Target, an HTH merR-type domain-containing protein from Clostridium: MSHFEPIHQVPAKLGLTSSTLRHWEEKMLFHSQRDPQSGWRIYNTEALQRVLLVLLLRELDIPIRSVKIVLDSADPQIATKIINEKIYLVNTFQF

Starting minibinder, 93 residues: QEEEEEEEEEDDDDDDDGENGKVNKLIRRLIRVSPRFIRVLRDFIKEGEEPYPYGGALFLLIPVLKRLIAISNNTKLKSLLSILEEIREEMSQ

The site was a mostly helical surface, with target L14, L52, L53, L56, L60, I83 and I87 offering hydrophobic contacts and target K13, E59 and D61 offering charges. The binder covered it with two helices joined by a loop around position 50. All structures here were modeled, and every statement about binding is a prediction from the modeled interface, not a measurement. Residues belong to the binder unless marked as the target's.

## Mutant 1: K22P, A70K

With K22P and A70K, predicted binding was far weaker than for the starting design. K22 in helix 1 had rested against target L89, while A70 in helix 2 only grazed target F95. The mutant could not be placed reliably on the target, so no contacts were available to explain the loss. Neither mutation was kept.

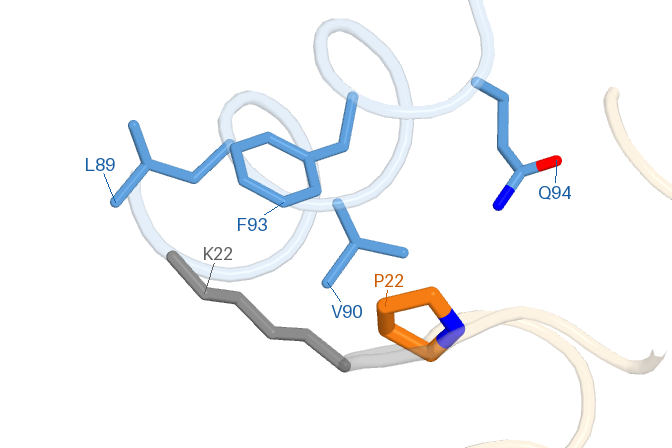
K22P near target L89, V90, F93 and Q94, with the old side chain gray, the new one orange and target residues blue. These views use one predicted model apiece and draw its polar contacts as dashes; the discussion ignores those that don't recur across predictions.

## Mutant 2: E7A, E49L

E7A and E49L were expected to enhance affinity, and both were carried forward. Loop residue E49 had touched target I7, and leucine reached target T45 as well. A7 made no lasting contact. Replacing a carboxylate beside a hydrophobic side chain plausibly helped, although the two mutations were not tested separately.

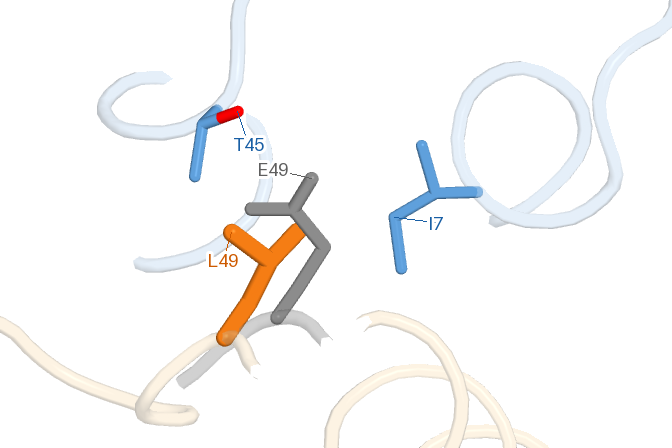
E49L beside target I7 and T45.

## Mutant 3: R36W, L60Y

R36W with L60Y gave a large predicted loss, and the pair was dropped. R36 had lain against target L14, and L60 against target A79 and I83. No dependable binding mode emerged afterward. Either aromatic ring may have fitted poorly where a more flexible or smaller chain had sat.

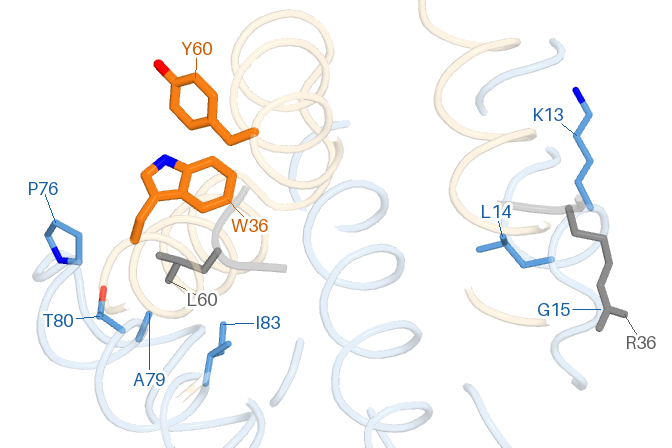
L60Y and R36W laid onto the earlier pose, with target K13, L14, A79 and I83.

## Mutant 4: L49V, P51N, L61I

L49V, P51N and L61I left predicted binding about the same and were not adopted. The shorter V49 lost target I7 and T45. N51 made a backbone hydrogen bond to target Q49 as E50 lost its own, and I61 kept leucine's contacts with target L56 and L60. Small gains and losses may have canceled.

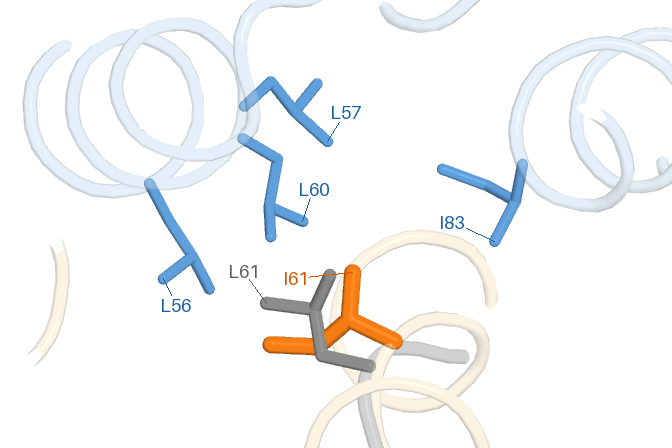
L61I among target L56, L57, L60 and I83.

## Mutant 5: L26I, V33L, D43Q

The helix 1 mutations L26I, V33L and D43Q were expected to make little difference and were set aside. I26 still met target L60, while L33 kept target L55 but lost target E59. Q43 replaced the salt bridge to target K13 with a hydrogen bond. Each position retained a partner, which probably explains the tolerance.

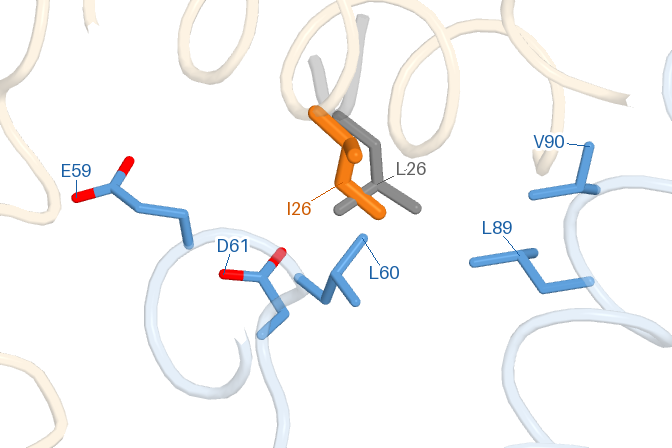
L26I near target E59, L60 and V90.

## Mutant 6: L30I, P63H

L30I and P63H were predicted to stabilize the complex, giving a new best design so far. Position 30 touched target L60 either way. P63 had only brushed target I87, whereas histidine lay against target T80 and I83 and hydrogen-bonded to target N84. The binder shifted, bringing A57 onto target L52 and F59 onto target T80.

The contacts point to P63H, which also restored a backbone NH within helix 2, but its contribution was not isolated.

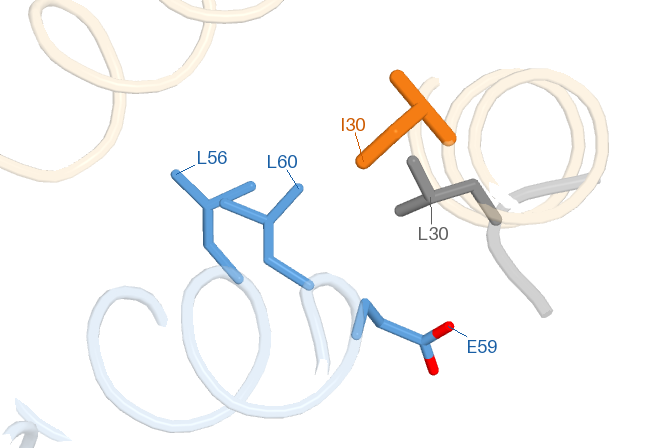
L30I beside target L56, E59 and L60.

## Mutant 7: E47K, L60Q, L61E

E47K, L60Q and L61E were expected to reduce affinity sharply and were discarded. E47 had been marginal, but L60 had contacted target L53, A79 and I83, and L61 had met target L56. The mutant had no convincing placement. Burying an amide and a carboxylate against those nonpolar groups would probably cost hydration with little in return.

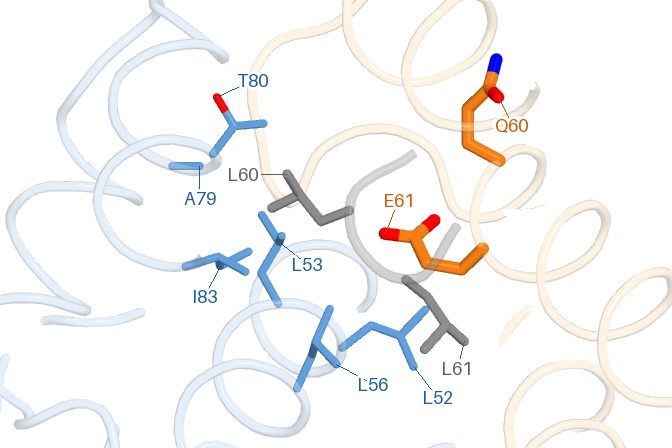
L60Q and L61E laid onto the earlier pose, with target L53, L56, A79 and I83.

## Mutant 8: K22P, Y54F, G56F

Predicted binding was stronger with K22P, Y54F and G56F, and all three joined the best design so far. G56 had hardly reached target L53, while phenylalanine covered target L53, A74, P76 and A79. As the binder shifted, position 54 moved from target L53 and A74 to target V10 and L52. Two rings thus covered two hydrophobic patches, a plausible source of the gain.

P22 touched target Q94 as lysine had. Proline early in helix 1 was evidently tolerable here, despite mutant 1.

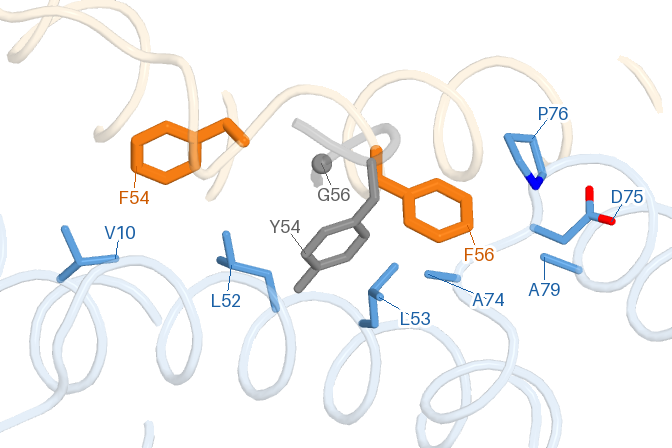
Y54F and G56F with target V10, L52, L53, A74, P76 and A79, the old binder laid onto the new pose.

## Mutant 9: V23L, P53K

V23L and P53K produced no clear predicted change and were not kept. L23 held target V90 but lost target N91. K53 retained target T45 and added a backbone hydrogen bond to target Q49. New contacts from E50 and F54 may have been offset in helix 1, where F37, V40 and F44 each lost a partner.

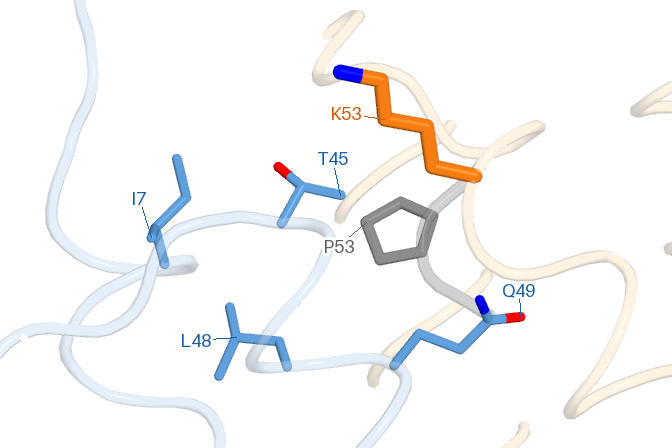
P53K near target I7, T45, L48 and Q49.

## Mutant 10: R32K, F56H

Expected affinity stayed about level with R32K and F56H, so neither was adopted. Position 32 had no steady partner before or after. H56 only skimmed target L53, giving up phenylalanine's broader coverage, while P53 gained target L48. The contacts do not readily explain why this cost so little.

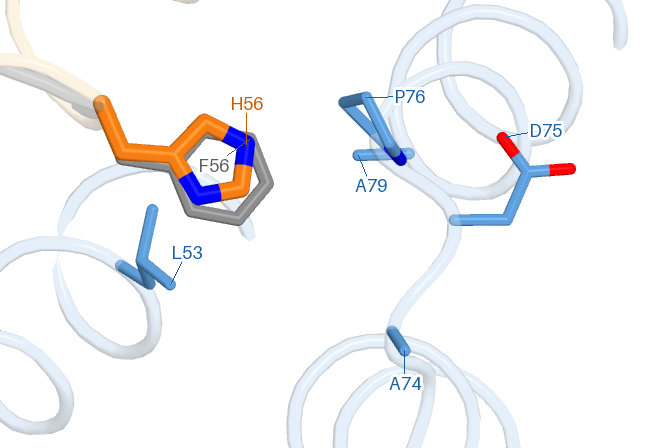
F56H beside target L53, A74, P76 and A79.

## Mutant 11: I30L, A57Y

I30L and A57Y were predicted to destabilize the complex severely and were rejected. L30 restored the starting residue and still touched target L60. A57 had sat against target L52; tyrosine instead contacted target Q49 and L53 and hydrogen-bonded to the backbone of target Q49 and R50. Helix 1 contacts also rearranged, with losses at target P6, K13 and L14. The bulky ring probably disturbed the fit more than its new bonds could repay.

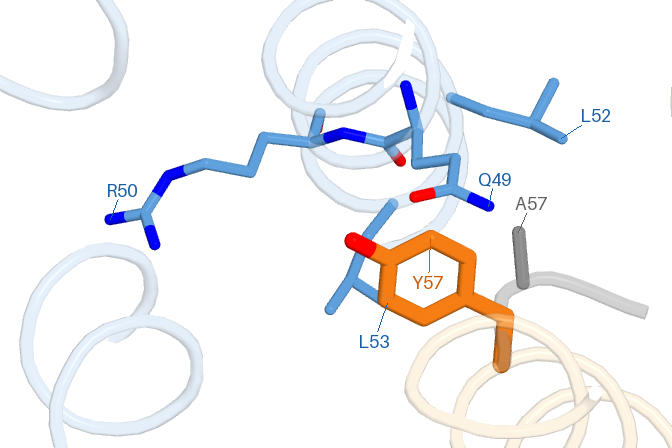
A57Y among target Q49, R50, L52 and L53.

## Mutant 12: L26H, F37N

L26H and F37N made predicted binding much weaker and were dropped. L26 had bridged target L60 and V90, and F37 had spanned target L14, L52 and L55. No reliable complex was obtained. Both mutations put polar groups at hydrophobic contacts, so either could have been responsible.

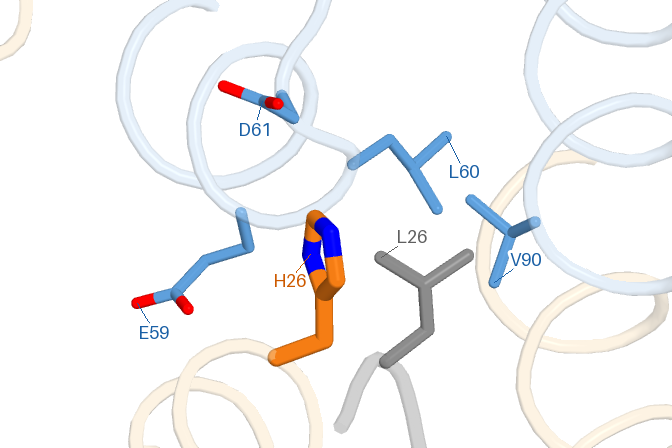
L26H near target E59, L60, D61 and V90.

## Mutant 13: L60W, L68I

L60W with L68I was expected to hurt binding and was not retained. Tryptophan kept target A79 and I83 and added target T80, while I68 nearly lost target I87. Across the interface, F37 lost target L14 and L52, and the salt bridge from D43 to target K13 disappeared. Accommodating the larger ring may have unsettled helix 1.

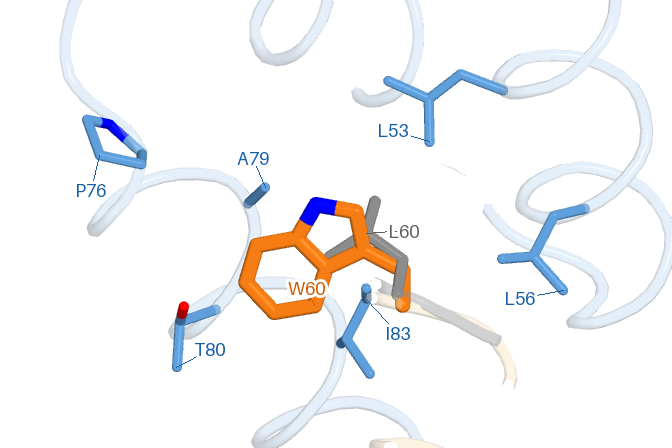
L60W beside target A79, T80 and I83.

## Mutant 14: F44K, F56I

A predicted loss followed F44K and F56I, and neither was kept. F44 had covered target P6, I7 and V10, which lysine exchanged for a salt bridge to target E5. I56 reached only target L53, and the binder shifted. The new charge pair apparently could not make up for removing both rings.

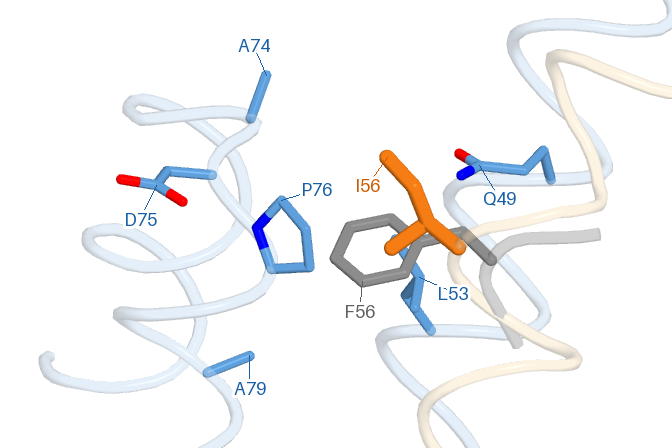
F56I near target L53, A74, P76 and A79.

## Mutant 15: P22L, R36E, F56V

P22L, R36E and F56V were expected to reduce affinity greatly and were discarded. In the shifted complex, position 22 met target F93 instead of target Q94. E36 touched target K13 but lacked arginine's hydrogen bond to the backbone of target L14, and V56 had no steady contact. Glutamate's side chain cannot donate that bond and valine has little reach, so both may have contributed.

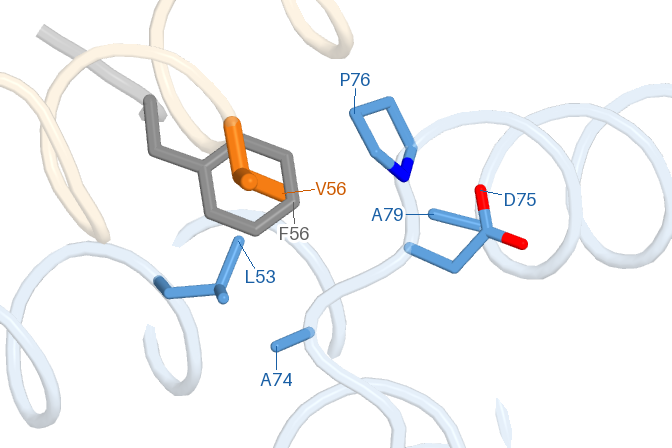
F56V with target L53, A74, P76 and A79.

## Mutant 16: V40W, R67I

V40W and R67I brought a large predicted loss and were rejected. V40 had nestled among target V10, K13 and L14, while R67 had leaned on target I87. The mutant found no trustworthy placement. Crowding by tryptophan in a space that suited valine seems likely, though R67I could also have mattered.

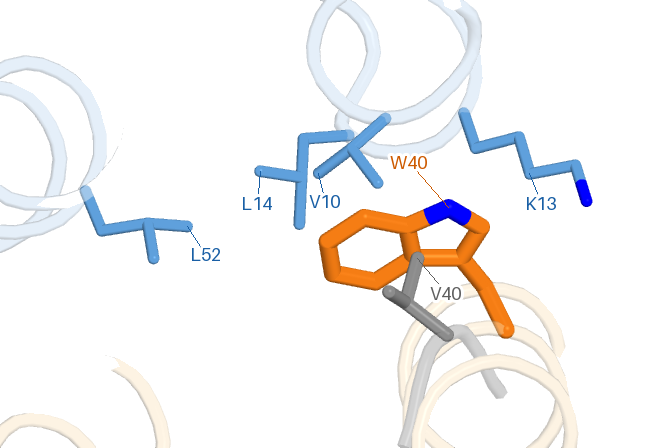
V40W laid onto the earlier pose, with target V10, K13, L14 and L52.

## Mutant 17: E6D, V40A, F59V

E6D, V40A and F59V were predicted to destabilize the complex and were not adopted. Position 6 had no steady contact either way. A40 kept target L14 but lost target V10 and K13, and V59 gave up target P76 and T80. The binder shifted, and F44 left target P6 and I7. The smaller side chains probably left both patches underfilled.

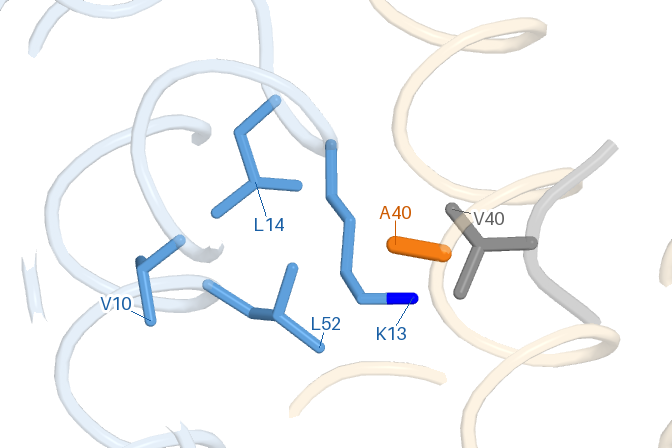
V40A among target V10, K13, L14 and L52.

## Mutant 18: L26Y, I30Y

Predicted binding was far weaker with L26Y and I30Y, which were dropped. L26 and I30, a helical turn apart, had shared target L60, with L26 also reaching target V90. No credible binding mode remained. Two tyrosines may have been too bulky for that shared contact.

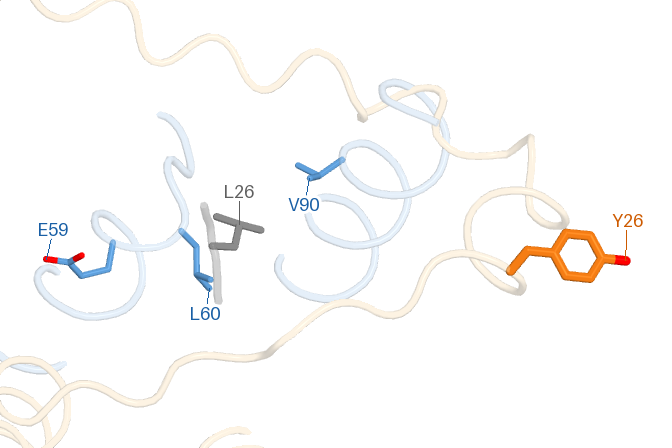
L26Y laid onto the earlier pose, with target E59, L60 and V90.

## The final design and what the target wants

The overall best was mutant 8: QEEEEEAEEEDDDDDDDGENGPVNKLIRRIIRVSPRFIRVLRDFIKEGLEPYPFGFALFLLIHVLKRLIAISNNTKLKSLLSILEEIREEMSQ

It carried E7A, K22P, L30I, E49L, Y54F, G56F and P63H. Its interface was modeled with confidence, and predicted binding was far stronger than at the start.

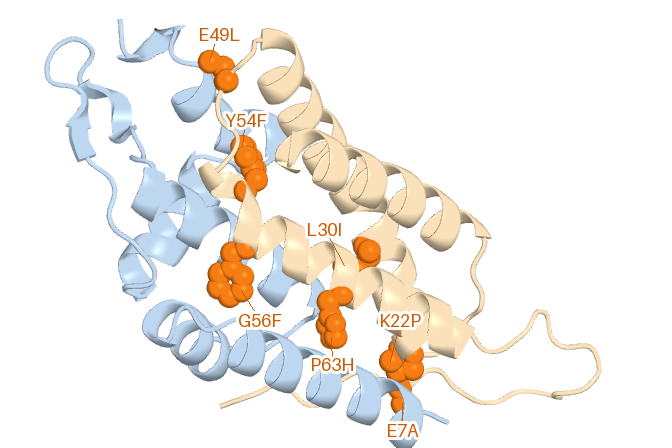
The whole final complex, with the target pale blue, the binder pale orange and side chains that differ from the start as orange spheres.

The predictions favored a broad hydrophobic face with carefully sized side chains, although every mutant combined changes, so single-position preferences remain inferences. On helix 1, that meant aliphatic residues at 26 and 30 against target L60, phenylalanine at 37 and 44, and valine at 40 against target V10, K13 and L14. Leucine suited loop position 49.

On helix 2, they favored phenylalanine at 54 and 59, a small residue at 57, and aliphatic residues at 60 and 61. Position 56 did best with a flat ring, histidine faring about as well as phenylalanine. H63 combined packing with a hydrogen bond to target N84. Other polar contacts came from R29 to target E59 and D61, R36 to the backbone of target L14, and D43 to target K13, where glutamine was also tolerated.

The predictions argued against polar replacements at 26, 37, 44, 60 and 61, large aromatics at 26, 30, 36, 40, 57 and 60, and shrinking 40, 56 or 59 to smaller aliphatic residues. Extra local contacts were worth little when the other helix lost its fit.